Side-chain swaps in a minibinder against a DUF4180 protein

The target is a DUF4180 domain-containing protein from Bacteroidota, or possibly one domain of it: MQLIAHRIANKNIAELIISKEIFTTLEDATDLMGDVYYQGFDKLIVYQKNINPSFFDLKTKLAGEILQKFATYKLQLAIVGDFNFDSKSLTDFIYESNKGNLINFKSTLQLALN

The starting design is a 71-residue minibinder: MSEKFKFTREEIEAAVNAAINMPYEEVTEETVREAGEFARKLAEESDDKDAVVLAKLAYYYLKEILEEKKQ

Here is the predicted structure of the unmutated complex.
């Protein structure tokens, strides 16, 4: 696991480079968030390819539980990926999420850093 | 109560938690509609965009459960 630091517009942004799956459980995600928080980062960038697919299945509650923790830590999340999903509810959530800062869905690292 | 309805972050998070933990039998057309109206009203009235995202997530979760029940 490696956190690459980016300092942009007075934000400390961590880009996660990892070879294993993340967000498999709330506990796993909370451990990661704690590590990111204590290192002084304001935003975490992760890649869709590393995320447990259940995160993108709204019925599992995994996204809801994890994002509430991000909000508690006042830590922003950006996911880099293609986001080609069949669920209308998930597609609508992605659209609405990009209007805020808690969680964003971006196609490139450069877009996620902004 | 004031004539303007404002929700604190704590109140919104409590509503989100209640929706996510709603018993399966209580997920109905009416309760999902109420969750949708709550999220819509928040989006119109609240300056806390992150709380709005959480409320929207809770609404979309309930919609998925409701659609599953209709099968």
């Amino acid at each position: 696991m490696q956190l690459i630091a980016h300092r942009i517009a007075n934000k400390n942004i961590a880009e996660l480079i990892i070879s294993k799956e993340i967000f498999t459980t709330l506990e796993d995600a909370t451990d990661l968030m704690g590590d990111v928080y204590y290192q002084g980062f304001d935003k975490l960038i992760v890649y869709q390819k590393n995320i447990n697919p259940s995160f993108f299945d709204l019925k599992t509650k995994l996204a809801g539980e994890i994002l509430q923790k991000f909000a508690t830590y006042k830590l922003q999340l950006a996911i880099v990926g293609d986001f080609n999903f069949d669920s209308k509810s998930l597609t609508d959530f992605i659209y609405e999420s990009n209007k805020g800062n808690l969680i964003n869905f971006k196609s490139t690292l450069q877009l996620a850093l902004n | 109560m004031s004539e303007k309805f404002k929700f604190t972050r704590e109140e919104i998070e409590a509503a989100v938690n209640a929706a996510i933990n709603m018993p399966y039998e209580e997920v109905t057309e009416e309760t999902v509609r109420e969750a949708g109206e709550f999220a819509r009203k928040l989006a119109e009235e609240s300056d806390d965009k992150d709380a709005v995202v959480l409320a929207k997530l809770a609404y979309y979760y309930l919609k998925e459960i409701l659609e599953e029940k209709k099968q």

The site on the target is mostly helical and draws on two stretches, roughly D57 to A71 and S87 to L102. The binder lays its third helix across both, meeting hydrophobic target residues such as L67, F93 and L102, while its first helix sits by target K61 and Q68. None of these binders has been made or tested, so all structures and binding outcomes are predictions.

The first mutant, K56E, reverses the charge of a lysine in the binder's third helix that rests against target E96. It ranks about level with the starting design and is not kept. The glutamate still touches E96, now bringing like charges together, which this design appears to tolerate.

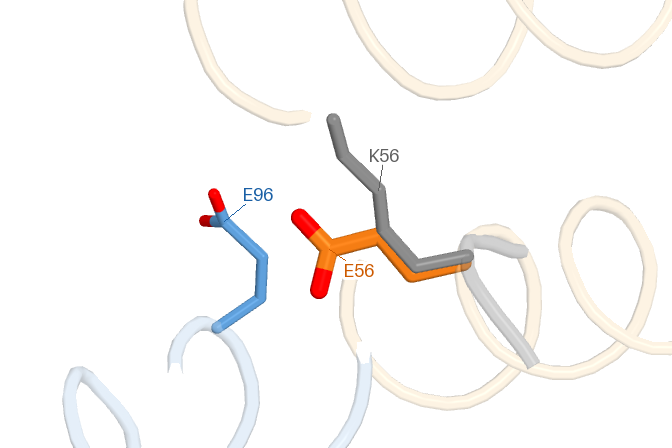
Binder swap K56E beside target E96, with the old side chain gray, the new one orange and target residues blue, as in all close-ups. Throughout, dashed lines are the polar contacts of just the one model drawn; the text follows the consensus of the predictions, so the two can differ.

Next comes N17A/I20G/K49P. In the binder's first helix, N17 hydrogen-bonds to target Q68 and I20 lies against target K61 and G64; in the third, K49 touches target G100. The mutant ranks lower than the start. A17 only grazes Q68, G20 keeps just a backbone hydrogen bond to K61, and P49 still meets G100. Trimming the first helix's contacts probably hurts, though glycine and proline can also destabilize helices.

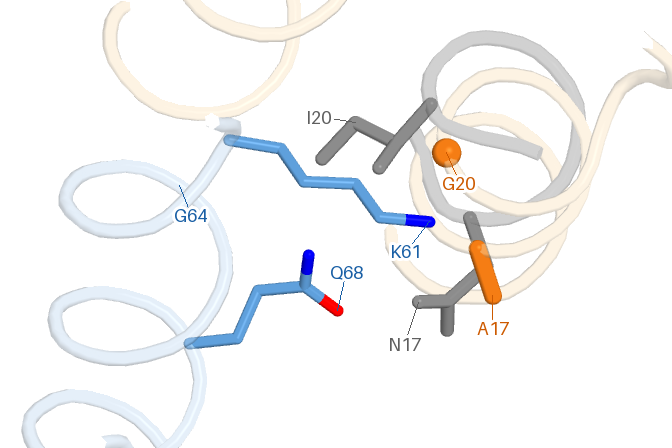
Binder swaps I20G and N17A with target K61, G64 and Q68.

V53L enlarges a third-helix valine that touches target F93 and L102. This is a better predicted binder, and it becomes the best design so far. Leucine keeps those partners and also reaches target E96 and S97, so wider coverage may outweigh the packing lost elsewhere at binder I20 and L57.

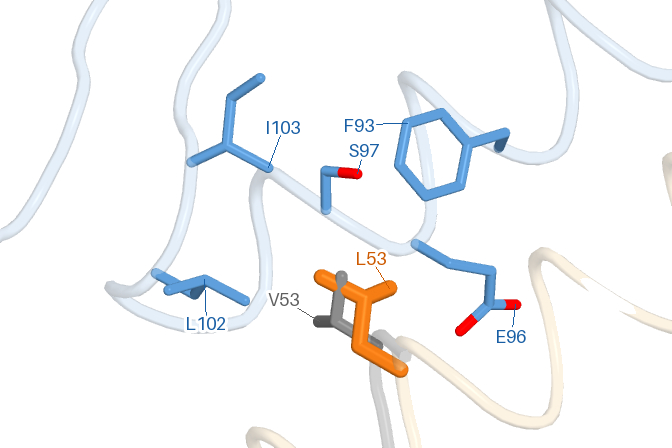
Binder swap V53L among target F93, E96, S97, L102 and I103.

With L53 in place, binder K56 forms a salt bridge to target E96, and K56F puts an aromatic ring there instead. Predicted affinity is far lower. The ring touches E96 but cannot pair with its charge. That may contribute, but it hardly explains so large a drop, given that the starting design tolerates glutamate here.

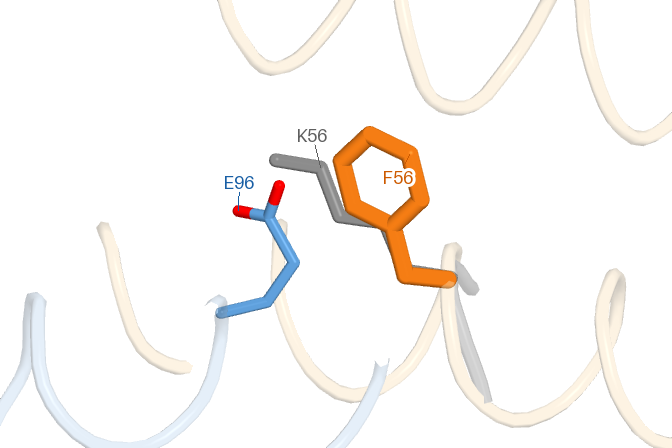
Binder swap K56F next to target E96.

N17D/L54F/E64Y alters three parts of the interface. Binder N17 hydrogen-bonds to target Q68, while in the third helix L54 lies against target L67 and Q68, and E64 hydrogen-bonds to target S87 and S89. The mutant ranks far worse than the best design so far. It cannot be placed reliably on the target, so there are no new contacts to interpret, and no single swap can be blamed.

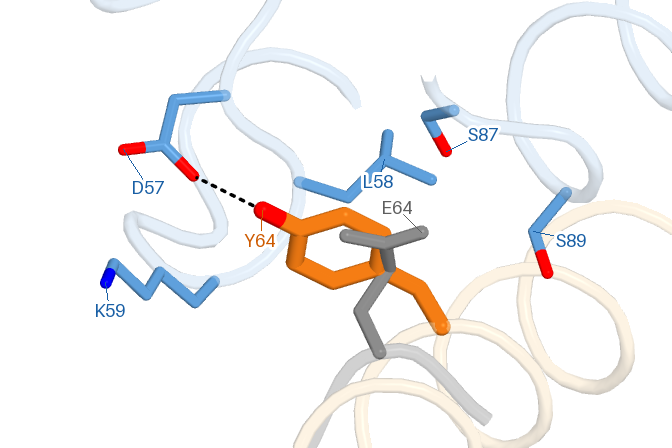
Binder swap E64Y with target D57, L58, K59, S87 and S89.

L53V/L54F/Y61Q restores the original valine and changes two more third-helix residues. Beforehand, binder L53 covers target F93, E96, S97 and L102, binder L54 meets target L67 and Q68, and binder Y61 leans on target K59 and K61. The mutant scores above the best design so far, and all three swaps carry forward. F54 extends to target A71 and to L102, which V53 gives up. Q61 hydrogen-bonds to the backbone of target G64, and the backbone of binder M22 gains a hydrogen bond to target K61. Fuller hydrophobic packing and new polar anchors could both help, but their shares cannot be separated.

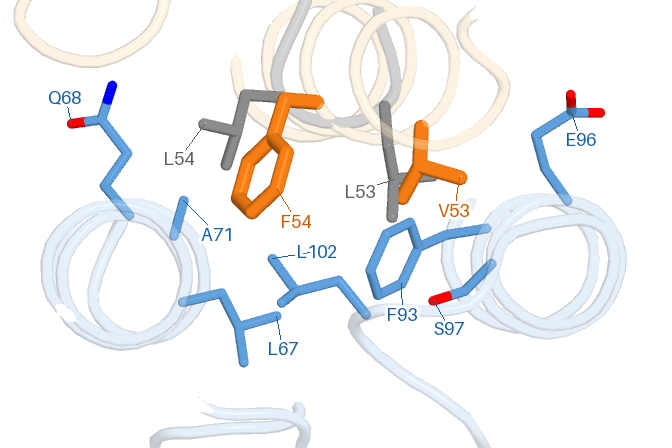
Binder swaps L54F and L53V with target L67, Q68, A71, F93, E96, S97 and L102.

In N21T/D50Q/E64N, the first swap affects a first-helix residue that only brushes target K61 and Q68. Binder D50, in the third helix, hydrogen-bonds to the backbone of target N101 and L102, and binder E64 to target S87. The combination is a poorer predicted binder. T21 remains peripheral, Q50 loses the backbone bonds, and N64 bonds to target S89 in place of S87. The loss at position 50 is a plausible cause, though this mutant does not isolate it.

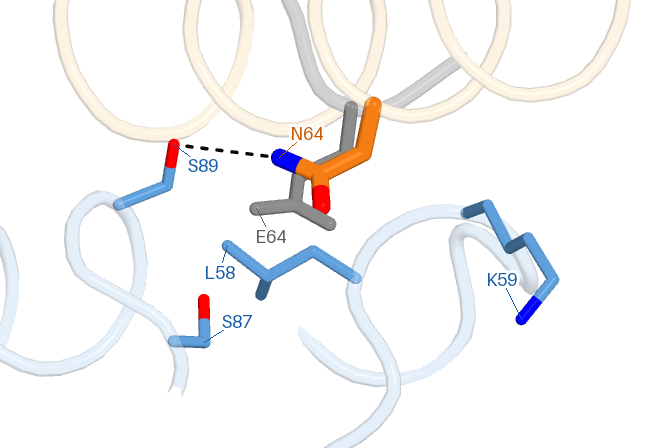
Binder swap E64N near target L58, K59, S87 and S89.

L57D changes a leucine in the middle of the binder's third helix, where it sits against target G64, L67 and F93. It scores far below the best design so far. Of those partners, aspartate retains only F93. A short, charged side chain probably leaves this nonpolar patch unfilled while paying to shed its water.

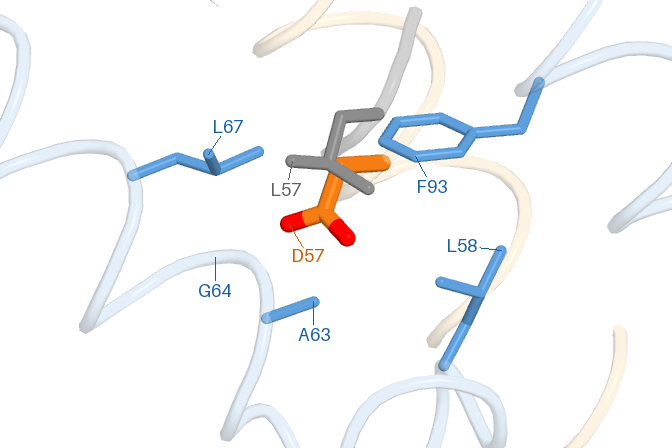
Binder swap L57D facing target L58, A63, G64, L67 and F93.

P23V replaces a proline in a binder loop that makes only glancing contact with target K61. The mutant ranks worse. Valine is just as marginal to the interface, so the contacts offer no explanation; perhaps proline helps hold the loop's shape.

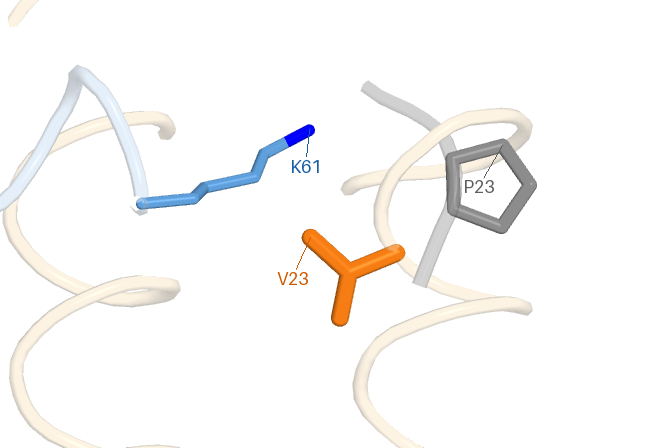
Binder swap P23V near target K61.

D50F acts on the binder aspartate that nestles against the target loop of G100, N101 and L102 and bonds to its backbone. The result is a much poorer predicted binder. Phenylalanine touches only L102, and its ring cannot replace those hydrogen bonds. Together with the mutant containing D50Q, this suggests that the loop suits a short, precisely placed acceptor.

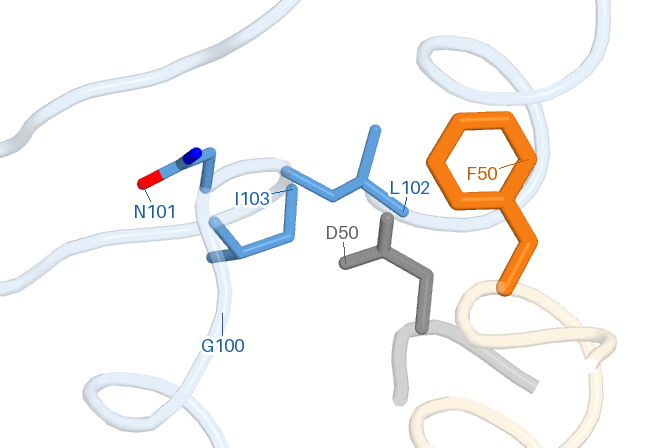
Binder swap D50F beside target G100, N101, L102 and I103.

I20Y/K56R/Q61Y spans both of the binder's contacting helices. I20 touches target G64 and Q68, K56 pairs with target E96, and Q61 bonds to the backbone of target G64. This mutant ranks lower than the best design so far. Arginine preserves the salt bridge, but both tyrosines lie against target K61 and lose G64, and binder M22 loses its backbone bond. The rings may be too bulky to settle near G64, although no swap is tested alone here.

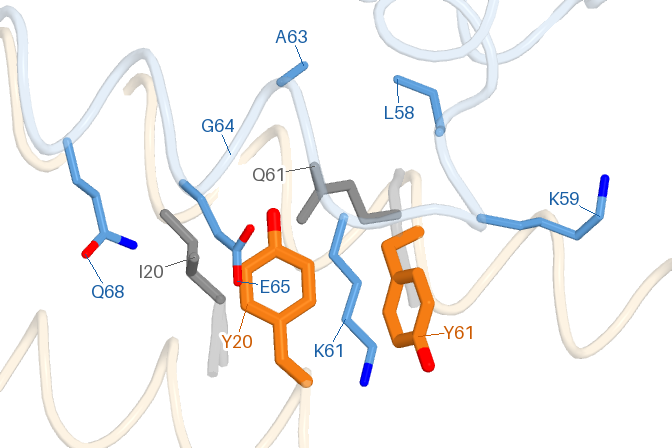
Binder swaps Q61Y and I20Y with target L58, K59, K61, A63, G64, E65 and Q68.

K56F now returns in the design carrying V53, F54 and Q61, again replacing a lysine paired with target E96. Its rank is essentially unchanged, and lysine stays. As before, the ring touches E96 without a salt bridge. That bridge therefore seems dispensable here, and the contrast with the earlier K56F shows that a swap's effect can depend on the surrounding sequence.

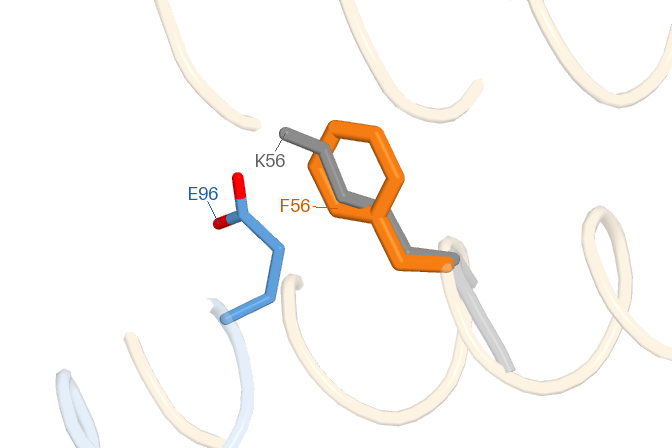
Binder swap K56F and target E96, in the design carrying F54 and Q61.

I20M exchanges the branched first-helix residue against target G64 and Q68 for a longer, unbranched one. Predicted affinity is higher, making this the best design so far. Methionine has the same partners, so the contacts alone do not explain the gain. Its flexibility may allow a closer fit over the glycine.

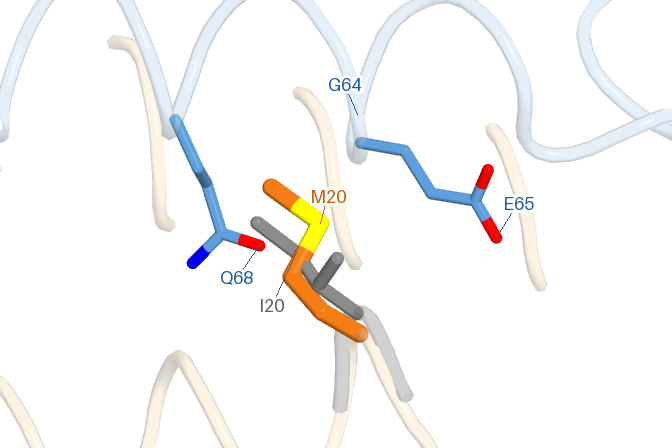
Binder swap I20M against target G64, E65 and Q68.

L57E revisits the binder's central leucine, which now contacts target A63, G64, L67 and F93. The mutant ranks far lower. Glutamate keeps only F93, and binder Q61 loses its bond to the target backbone. Since the longer acid fares badly too, charge on this nonpolar patch is the likely shared problem.

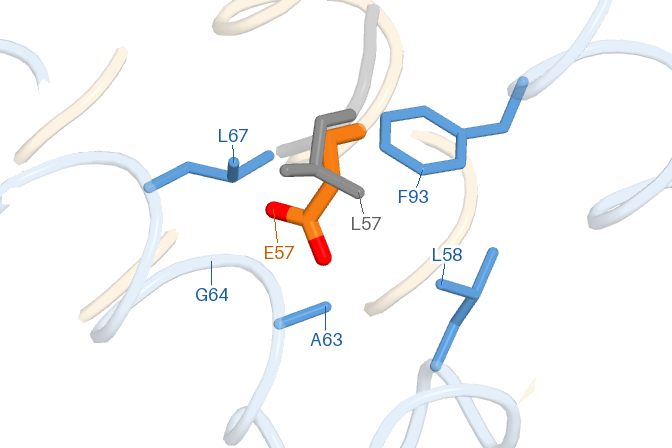
Binder swap L57E facing target L58, A63, G64, L67 and F93.

N21E places an acid in the binder's first helix, where asparagine just skims target K61. Predicted affinity stays about the same, and the swap is not adopted. Glutamate also scarcely reaches the lysine, so the opposite charges probably have little chance to interact.

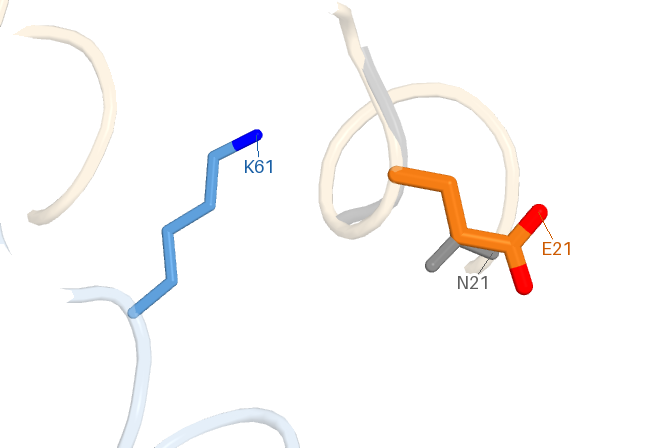
Binder swap N21E near target K61.

M20R puts a long, charged side chain in place of the binder methionine lying on target G64 and Q68. It scores below the best design so far. Arginine keeps those contacts and hydrogen-bonds to Q68, while its backbone bonds to target K61. However, binder N17 loses its own bond to Q68, and binder D50 loses some packing against the target loop. The new bonds apparently do not repay these losses.

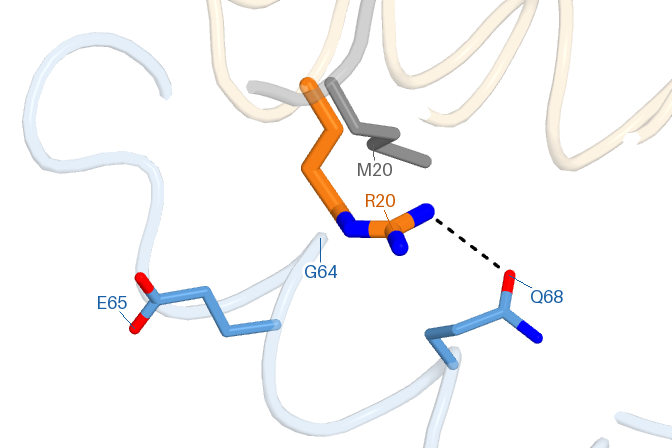
Binder swap M20R against target G64, E65 and Q68.

The best design overall carries I20M/L54F/Y61Q and ranks far better than the start, with a confidently predicted interface: MSEKFKFTREEIEAAVNAAMNMPYEEVTEETVREAGEFARKLAEESDDKDAVVFAKLAYYQLKEILEEKKQ

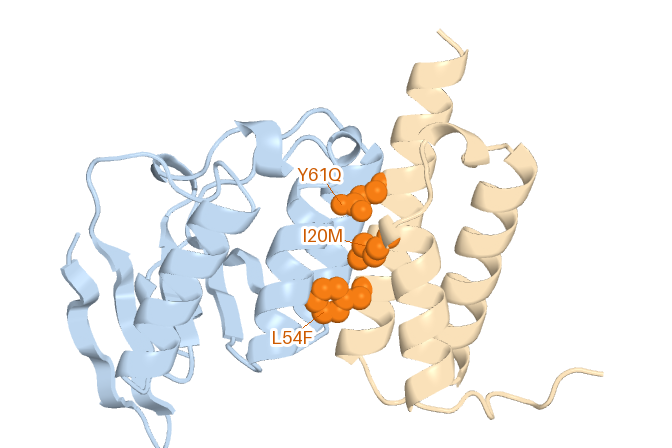
The whole final complex, with the target pale blue, the binder pale orange and side chains that differ from the start as orange spheres.

Against this target, the predictions favor a hydrophobic center surrounded by well-placed polar groups. Binder L57 covers the patch around target L67 and F93, supported by V53 and Y60. A flexible, nonpolar methionine at binder position 20 suits target G64 and Q68. Binder F54, reaching target A71 and L102, and binder Q61, bonding to the backbone of target G64, are favored as a combination.

Among the polar positions, the clearest predicted preference is for binder D50 against the backbone of target N101 and L102. Binder N17 and E64 also look worth keeping for their bonds to target Q68 and S87, though that evidence comes only from combined swaps. Binder position 21 tolerates glutamate, position 56 depends on its context, and position 23 does better as proline than valine. The predictions argue against arginine at 20 and, most strongly, against an acid at 57 or a bulky nonpolar ring at 50.